The binder covers a mostly helical patch on a SAM domain-containing protein from Euteleostomi, where exposed leucines, a methionine and a tyrosine lie among lysines and other polar residues. It is a 92-residue minibinder that meets this surface with helices 2, 3 and 4 and the loop between the last two.

Target sequence: MQVSSCPAGSDRRDASRQSGRDPSSWTVEDVMQFVREADPQLGPHADLFRKHEIDGKALLLLRSDMMMKYMGLKLGPALKLSYHIDRLKQGKF

Starting binder: MNKEIEEVIKDFKKKVKIFKKKEKKIEKKFPNNKKIISDYKLVLRFLKEALKLLIKFKNGDEETVKKAIEYVYKYFDDDWEDFLEEIIKEAQ

The two are predicted to dock like this:
């Protein structure tokens, strides 16, 4: 199969990119998968995103202080997740 | 009586002092990185709020003092400083 049969872009991506969807369209389950894959230390916190029904639109609005105050994340994980969300906003995923 | 909480207060006063200096250094070193500056200001704010809470309840009964300490440590994992250092390294 020709990986570059579509000249508009590179289609070699990891499995999490295979959906090709804009993060703003992500479901809660998509968000949970992002959290698990971003960093091994964040995996245990994925269930908080289900509990608070954080979909892709909500994920893109989250800040560290919101994660701590409203979701109960500790400071370290909140800062690390905020870093990964910021990279997501910049199109790095 | 409340010697444990006095030790915790002493530790948080030290952290506030250190992080005031660190936040100023970050603003100087990365003046255009609003994200990392905001992260350091957030850390400093939470440290100050924790210290204020501990001082407010330091003269309470043993149960009140214990709950205040537990509440403060609800937000501070053991390695949050290491996470900040990782983020700085990524920011250059």
């Amino acid at each position: 199969m020709q990986v570059s049969s579509c000249p508009a872009g590179s289609d070699r991506r990891d499995a999490s990119r295979q959906s090709g969807r804009d993060p703003s369209s992500w479901t809660v389950e998509d968000v949970m998968q992002f959290v698990r894959e971003a960093d091994p230390q964040l995996g245990p916190h994925a269930d908080l995103f289900r509990k608070h029904e954080i979909d892709g639109k909500a994920l893109l609005l989250l800040r560290s202080d919101m994660m701590m105050k409203y979701m109960g994340l500790k400071l370290g994980p909140a800062l690390k997740l905020s870093y990964h969300i910021d990279r997501l906003k910049q199109g790095k995923f | 009586m409340n010697k444990e909480i006095e030790e915790v207060i002493k530790d948080f006063k030290k952290k506030v002092k250190i992080f005031k200096k660190k936040e100023k250094k970050i603003e100087k070193k990365f003046p255009n990185n609003k994200k990392i500056i905001s992260d350091y200001k957030l850390v400093l704010r939470f440290l100050k709020e924790a210290l204020k809470l501990l001082i407010k309840f330091k003269n309470g009964d043993e149960e009140t003092v214990k709950k205040a300490i537990e509440y403060v440590y609800k937000y501070f994992d053991d390695d949050w400083e290491d996470f900040l250092e990782e983020i700085i390294k990524e920011a250059q």

All structures here are computed, and every binding verdict comes from a prediction about the interface, not a measurement. Each candidate is built from and compared with the parent, the best design up to that point.

## Candidate 1

The modeled complex suggests that Asp39Thr + Phe83Leu loosens binding relative to the parent. In the parent, binder Asp39 in helix 2 rests against target Leu79, and binder Phe83 in helix 4 lies across target Gln41, Gly76, Pro77 and Lys80. The candidate has no reliable docked position, so its contacts cannot be read and neither substitution can be singled out.

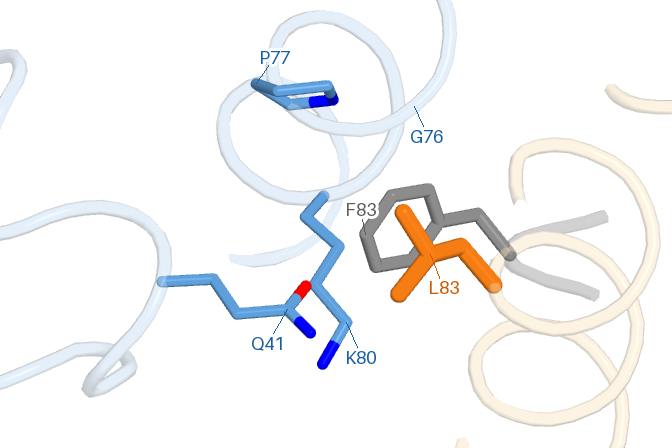
Phe83Leu beside target Gln41, Gly76, Pro77 and Lys80, with the old side chain gray, the new one orange and target residues blue. Dashes in these pictures mark polar contacts in a single prediction; the discussion ignores those that don't recur across predictions.

## Candidate 2

Leu42Phe + Asp77Gln is classed as affinity-reducing in the prediction. Binder Leu42 in helix 2 only grazes target Ser64 and Asp65, whereas phenylalanine packs against both and reaches target Met68 and Leu75. In the binder's loop, Asp77 lies against target Lys74 and hydrogen-bonds to the backbone of target Gly76, but glutamine holds no lasting contact. The binder also shifts, moving its Phe83 toward target Leu79 and Tyr83. Losing the loop's attachment may outweigh the added packing.

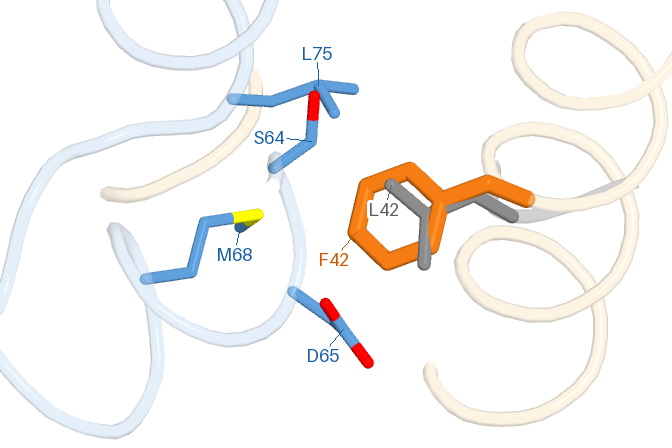
Leu42Phe with target Ser64, Asp65, Met68 and Leu75.

## Candidate 3

For Lys35Glu + Tyr73Glu, the computed verdict is detrimental. Binder Lys35 in helix 2 hydrogen-bonds to target Ser82 and lies against target Asp86. Glutamate loses that bond and puts a negative charge near the aspartate, which is likely repulsive. In helix 3, binder position 73 gives up its backbone hydrogen bond to target Lys74. Either change could be responsible.

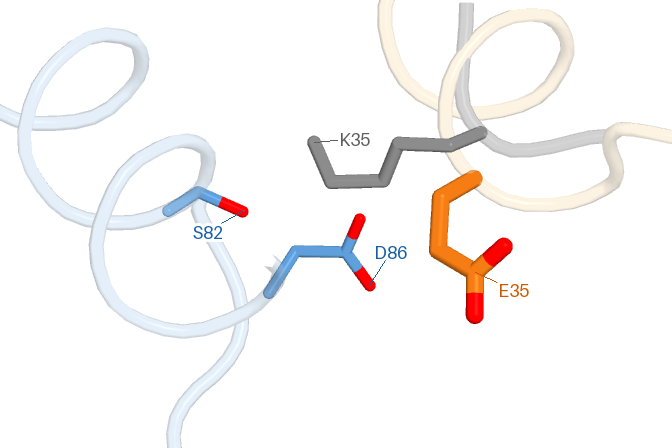
Lys35Glu with target Ser82 and Asp86.

## Candidate 4

If Leu42Phe + Phe46Met is applied, binding is predicted to go up. Binder Phe42 again spans target Ser64, Asp65, Met68 and Leu75, while methionine at binder position 46 in helix 2 only brushes the Met68 that phenylalanine packed against. Binder Val43 and Phe83 gain contact with target Leu79, and Phe83 trades target Gln41, Gly76 and Pro77 for Tyr83.

The ring at 42 plausibly covers more nonpolar surface, though its effect is not isolated. Comparison with candidate 2 points toward Asp77Gln as the liability there. This pair becomes the parent.

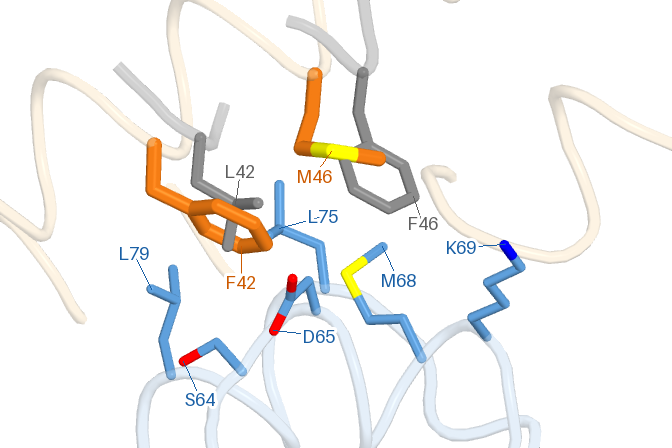
Leu42Phe + Phe46Met with target Ser64, Asp65, Met68, Lys69, Leu75 and Leu79.

## Candidate 5

With Asp77Glu + Phe83Gln in place, the binder is expected to underperform the parent. Binder Asp77 forms a salt bridge with target Lys74 in this parent, and glutamate hardly reaches that residue despite carrying the same charge. Side-chain length therefore seems to matter. Binder Gln83 touches target Gly76 and Lys80 but gives up the ring's packing on Leu79 and Tyr83. A salt bridge gained between binder Glu86 and target Lys80 apparently does not compensate.

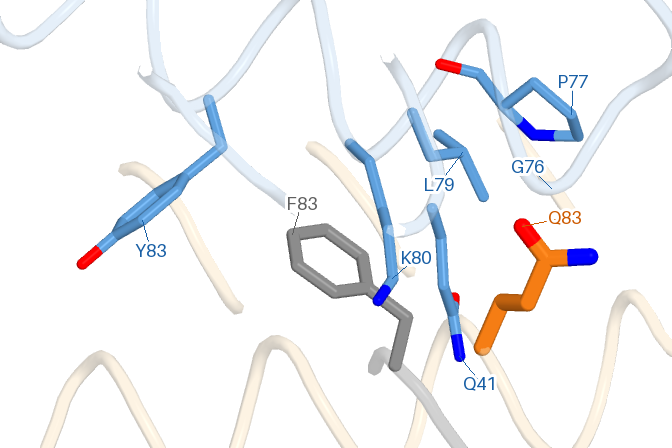
Phe83Gln with target Gln41, Gly76, Pro77, Leu79, Lys80 and Tyr83.

## Candidate 6

Modeling suggests that Tyr73Trp + Phe83Asp tightens binding. Binder Tyr73 is only marginally in contact with target Lys74 in this parent, and tryptophan restores the backbone hydrogen bond. Binder Asp83 leaves target Leu79 and Tyr83, sits against Gly76 and forms a salt bridge with Lys80, suggesting that an acid suits this spot. Binder Asp77 also gains a hydrogen bond to the backbone of target Leu75, and binder Ile87 reaches target Leu79. The credit cannot be divided, and both substitutions are carried forward.

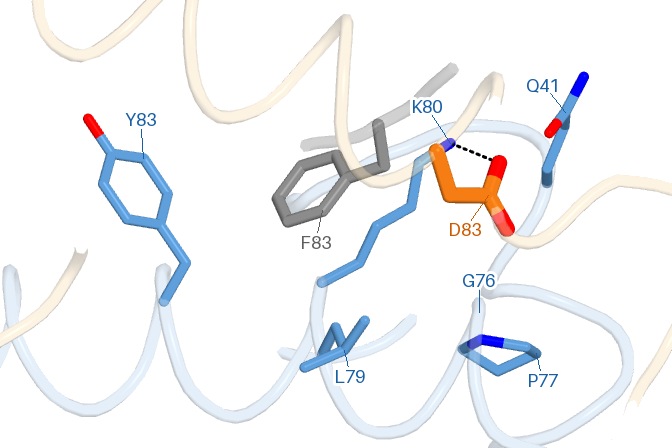
Phe83Asp with target Gln41, Gly76, Pro77, Leu79, Lys80 and Tyr83.

## Candidate 7

The prediction classes Tyr75Asn as affinity-enhancing. At binder position 75 in helix 3, both residues touch target Met68 and make a backbone-to-backbone hydrogen bond with target Leu75. The ring appears dispensable, but the unchanged contacts do not explain the gain. Asn75 joins the parent.

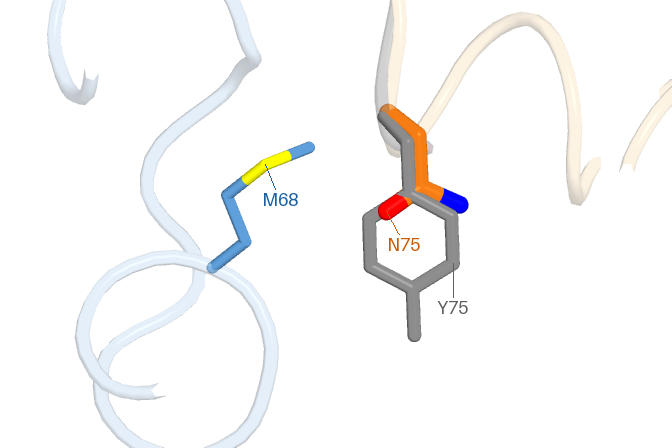
Tyr75Asn with target Met68.

## Candidate 8

Ile87Leu comes out as inconsequential for predicted binding. The helix 4 leucine keeps isoleucine's packing on target Leu79 and Tyr83 but loses Lys80. Binder Glu86 loses its salt bridge to target Lys80, while binder Glu90 gains a hydrogen bond to target Tyr83. Either aliphatic side chain seems adequate, and the parent keeps Ile87.

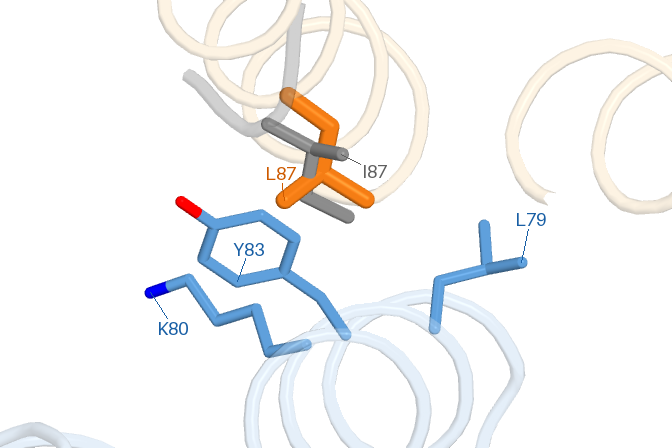
Ile87Leu with target Leu79, Lys80 and Tyr83.

## Candidate 9

If Lys35His + Asp83Phe is applied, binding is expected to go down. Binder His35 lies against target Ser82, Tyr83 and Asp86, but lacks lysine's hydrogen bond to Ser82 and most of its charge. Binder Phe83 returns to target Gln41, Gly76 and Pro77 at the cost of the Lys80 salt bridge, and binder Asp77 loses its bond to the backbone of target Leu75. The added packing seems a poor exchange for these polar interactions.

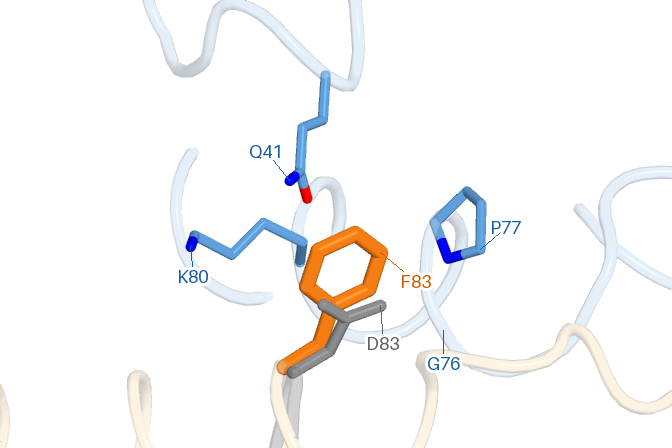
Asp83Phe with target Gln41, Gly76, Pro77 and Lys80.

## Candidate 10

With Asp77Tyr + Trp80Phe in place, the binder falls far below the parent in the prediction. Binder Tyr77 finds no stable partner, losing aspartate's contact with target Lys74 and its hydrogen bonds to the backbone of target Leu75 and Gly76. In helix 4, binder Phe80 still meets target Leu75 as tryptophan does, while binder Asn75 leaves target Met68. The lost hydrogen bonds are the clearest suspect, although the smaller ring may contribute.

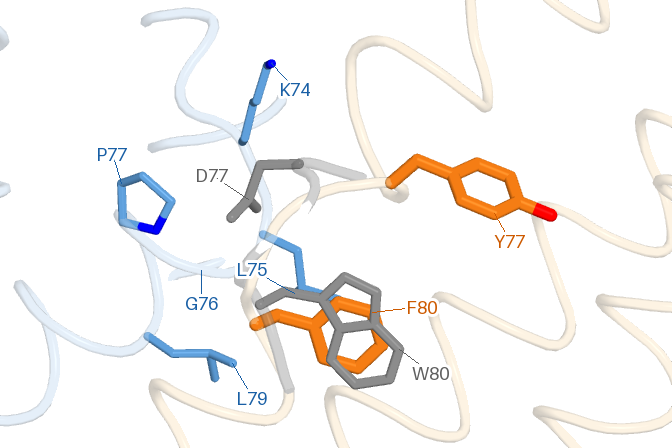
Asp77Tyr + Trp80Phe with target Lys74, Leu75, Gly76, Pro77 and Leu79.

## Candidate 11

The modeled complex indicates that Asp83Asn + Ile87Asn weakens binding. Binder Asn83 hydrogen-bonds to target Gln41 and the Gly76 backbone but cannot keep the salt bridge with Lys80. Binder Asn87 bonds to the backbone of target Leu79 and still touches Tyr83, but loses isoleucine's packing on Leu79 and Lys80. Binder Asp77 also loses its bond to target Leu75. The new hydrogen bonds may not repay the lost charge and nonpolar cover.

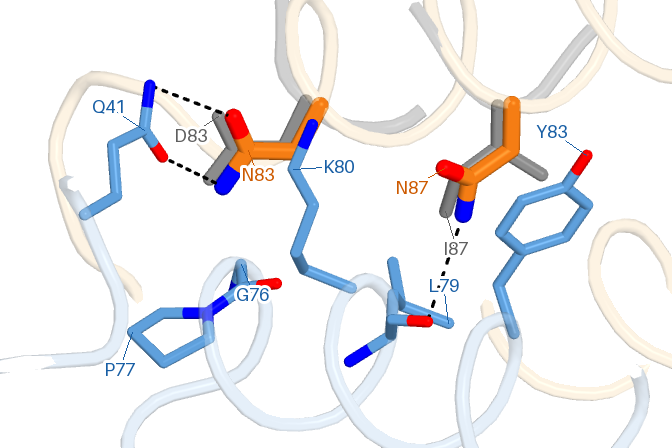
Asp83Asn + Ile87Asn with target Gln41, Gly76, Pro77, Leu79, Lys80 and Tyr83.

## Candidate 12

Asp39Gly + Asp77Glu is classed as strongly affinity-reducing in the prediction. The pair replaces the binder residue resting on target Leu79 and the one gripping the backbone of target Leu75 and Gly76. No dependable bound arrangement emerges, so the cause is uncertain. Glycine may destabilize helix 2, and glutamate may be too long for the loop site, as candidate 5 suggests.

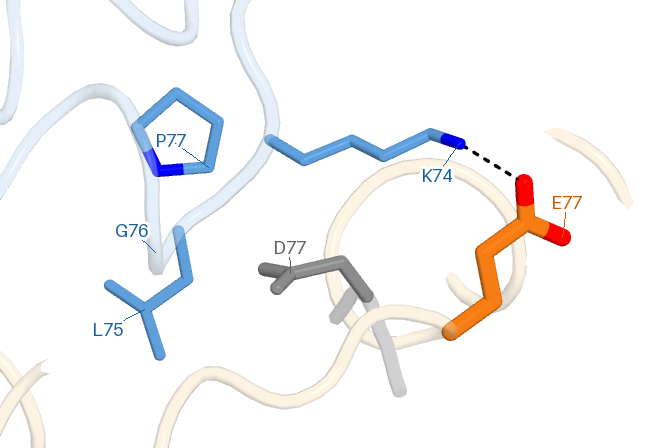
Asp77Glu with target Lys74, Leu75, Gly76 and Pro77.

## Candidate 13

For Lys35Tyr + Met46Ile, the modeled verdict is detrimental. Binder Tyr35 lies against target Asp86 and Gln90 and no longer bonds to Ser82. Binder Ile46 only skims target Met68, which methionine packs against in this parent. Every tested replacement of Lys35 loses the Ser82 bond, though each comes with a second substitution.

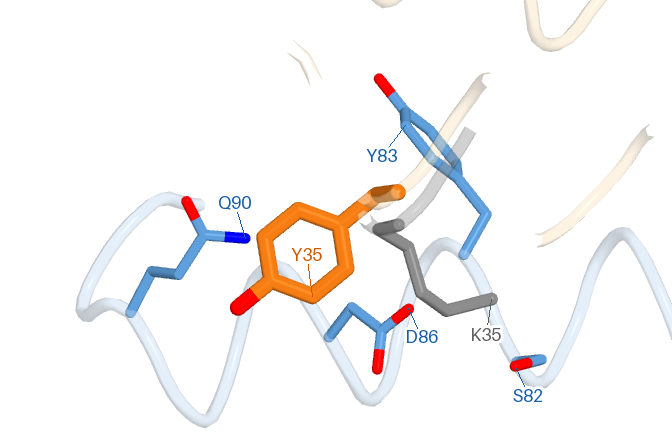
Lys35Tyr with target Ser82, Tyr83, Asp86 and Gln90.

## Candidate 14

If Lys74Arg is applied, predicted binding stays about flat. Binder position 74 in helix 3 has only a glancing contact with the target's own Lys74, before and after. Exchanging positive side chains at this fringe seems to matter little, and the parent stands.

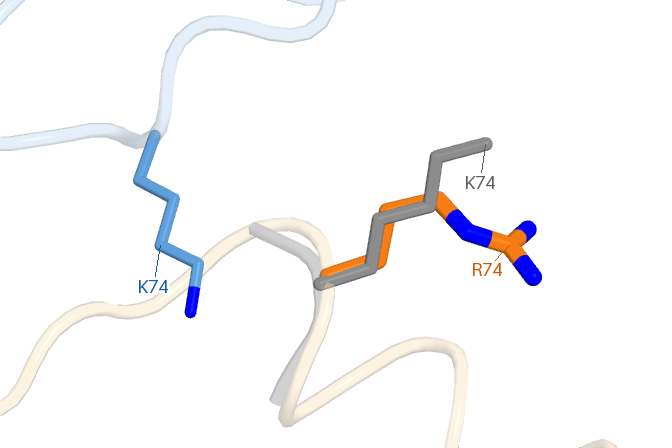
Binder Lys74Arg with target Lys74.

## Candidate 15

With Lys74Asp + Glu86Ser in place, the binder roughly matches the parent in the prediction. Binder Asp74 stays at the fringe of target Lys74 despite the reversed charge. In helix 4, binder Glu86 forms a salt bridge with target Lys80 but also sits near the like-charged target Asp39. Serine drops both interactions, which may cancel out, and binder Glu90 gains a hydrogen bond to target Tyr83. Neither substitution is kept.

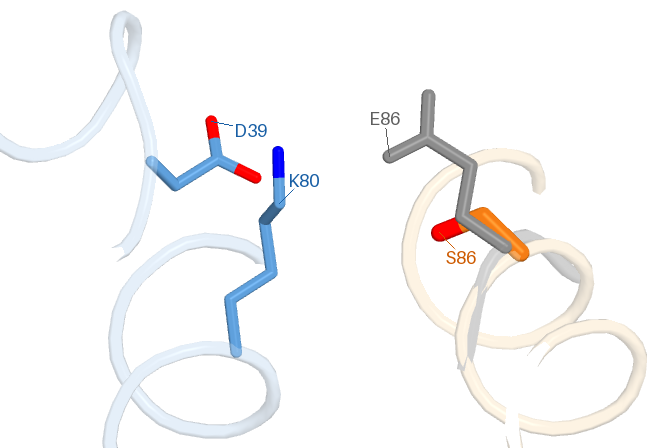
Glu86Ser with target Asp39 and Lys80.

## Candidate 16

The modeled complex suggests that Glu86Trp + Glu90Gln tightens binding. Binder Trp86 removes the negative charge near target Asp39 and exchanges the salt bridge for packing on target Lys80 and Tyr83. Binder Gln90, further along helix 4, stays against target Tyr83 but lacks glutamate's backbone hydrogen bond. Binder Asp83 swaps its Lys80 salt bridge for a hydrogen bond to target Gln41.

Since Ser86 brings no predicted gain in candidate 15, the broad indole surface is a plausible contributor, though Gln90 may share the credit. Both enter the parent.

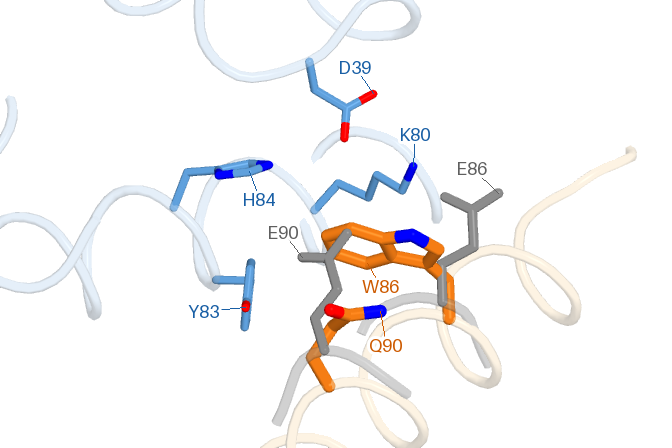
Glu86Trp + Glu90Gln with target Asp39, Lys80, Tyr83 and His84.

## Candidate 17

The prediction classes Asp39Ser + Trp80Asp as strongly affinity-reducing. Binder Ser39 nearly loses touch with target Leu79. Binder Asp80 still contacts target Leu75 and adds a hydrogen bond to the Gly76 backbone, but puts a small charged group where a large ring covered the leucine. Binder Lys35 leaves target Ser82, and binder Trp73 loses its bond to target Lys74. A salt bridge gained between binder Asp77 and that lysine does not appear to offset this.

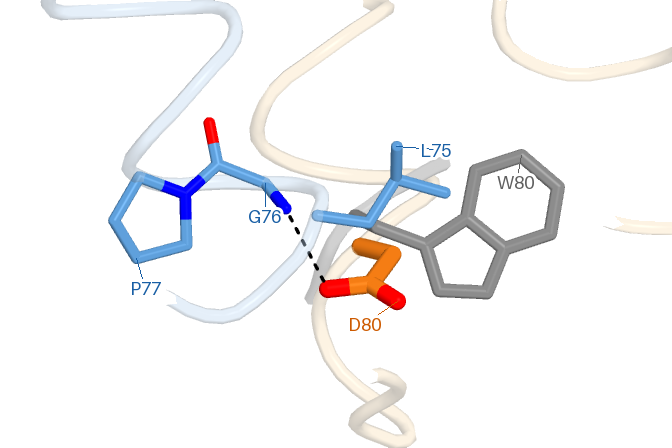
Trp80Asp with target Leu75, Gly76 and Pro77.

## Candidate 18

For Trp80Asp alone, the computed verdict is severely detrimental. Binder Asp80 again touches target Leu75 and bonds to the Gly76 backbone, while binder Asp77 loses its bond to the Leu75 backbone and binder Val43 leaves target Leu79. This substitution suffices for a large predicted loss without Asp39Ser. Likely reasons are reduced nonpolar burial and a new negative charge close to binder Asp77.

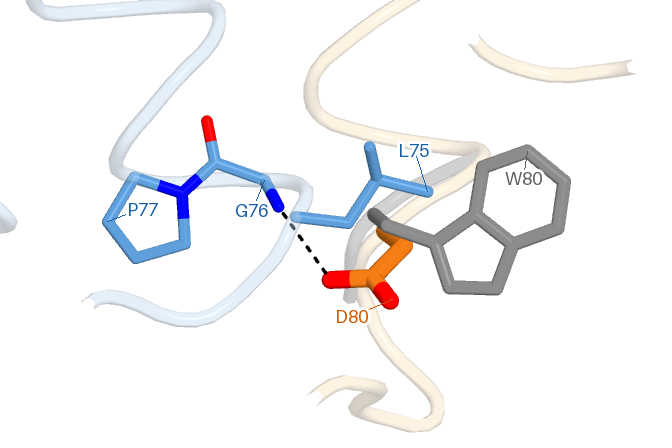
Trp80Asp with target Leu75, Gly76 and Pro77.

## The resulting design

The best design is candidate 16, carrying Leu42Phe + Phe46Met + Tyr73Trp + Tyr75Asn + Phe83Asp + Glu86Trp + Glu90Gln. It is predicted to bind far better than the starting binder, and its interface is modeled with confidence.

Final binder: MNKEIEEVIKDFKKKVKIFKKKEKKIEKKFPNNKKIISDYKFVLRMLKEALKLLIKFKNGDEETVKKAIEYVWKNFDDDWEDDLEWIIKQAQ

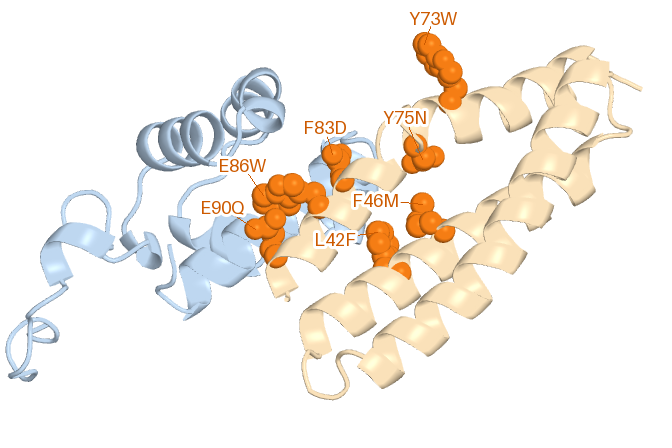
The final complex, with the target pale blue, the binder pale orange and side chains that differ from the start as orange spheres.

## What the target wants

The predictions favor nonpolar cover over target Met68, Leu75 and Leu79, supplied by binder Phe42, Val43, Met46, Phe76, Trp80 and Leu84. Binder position 80 appears to need a large hydrophobic side chain. Around target Lys80 and Tyr83, the favored design has Trp86, Gln90 and an aliphatic residue at 87, where isoleucine and leucine fare alike.

They also favor specific polar contacts. Binder Asp77 is a short acid that bonds to the backbone of target Leu75 and Gly76, and binder Lys35 reaches target Ser82 beside the negative Asp86. Binder Asp83 can pair with target Lys80 or Gln41. Binder Trp73 and Asn75 add backbone hydrogen bonds, with asparagine preferred to tyrosine at 75, while binder position 74 is tolerant.

The clearest thing to avoid is aspartate at binder position 80. The predictions also disfavor longer or bulkier residues at binder position 77, replacing Lys35 or Asp39, and a polar residue at 87, although all of that evidence comes from paired substitutions.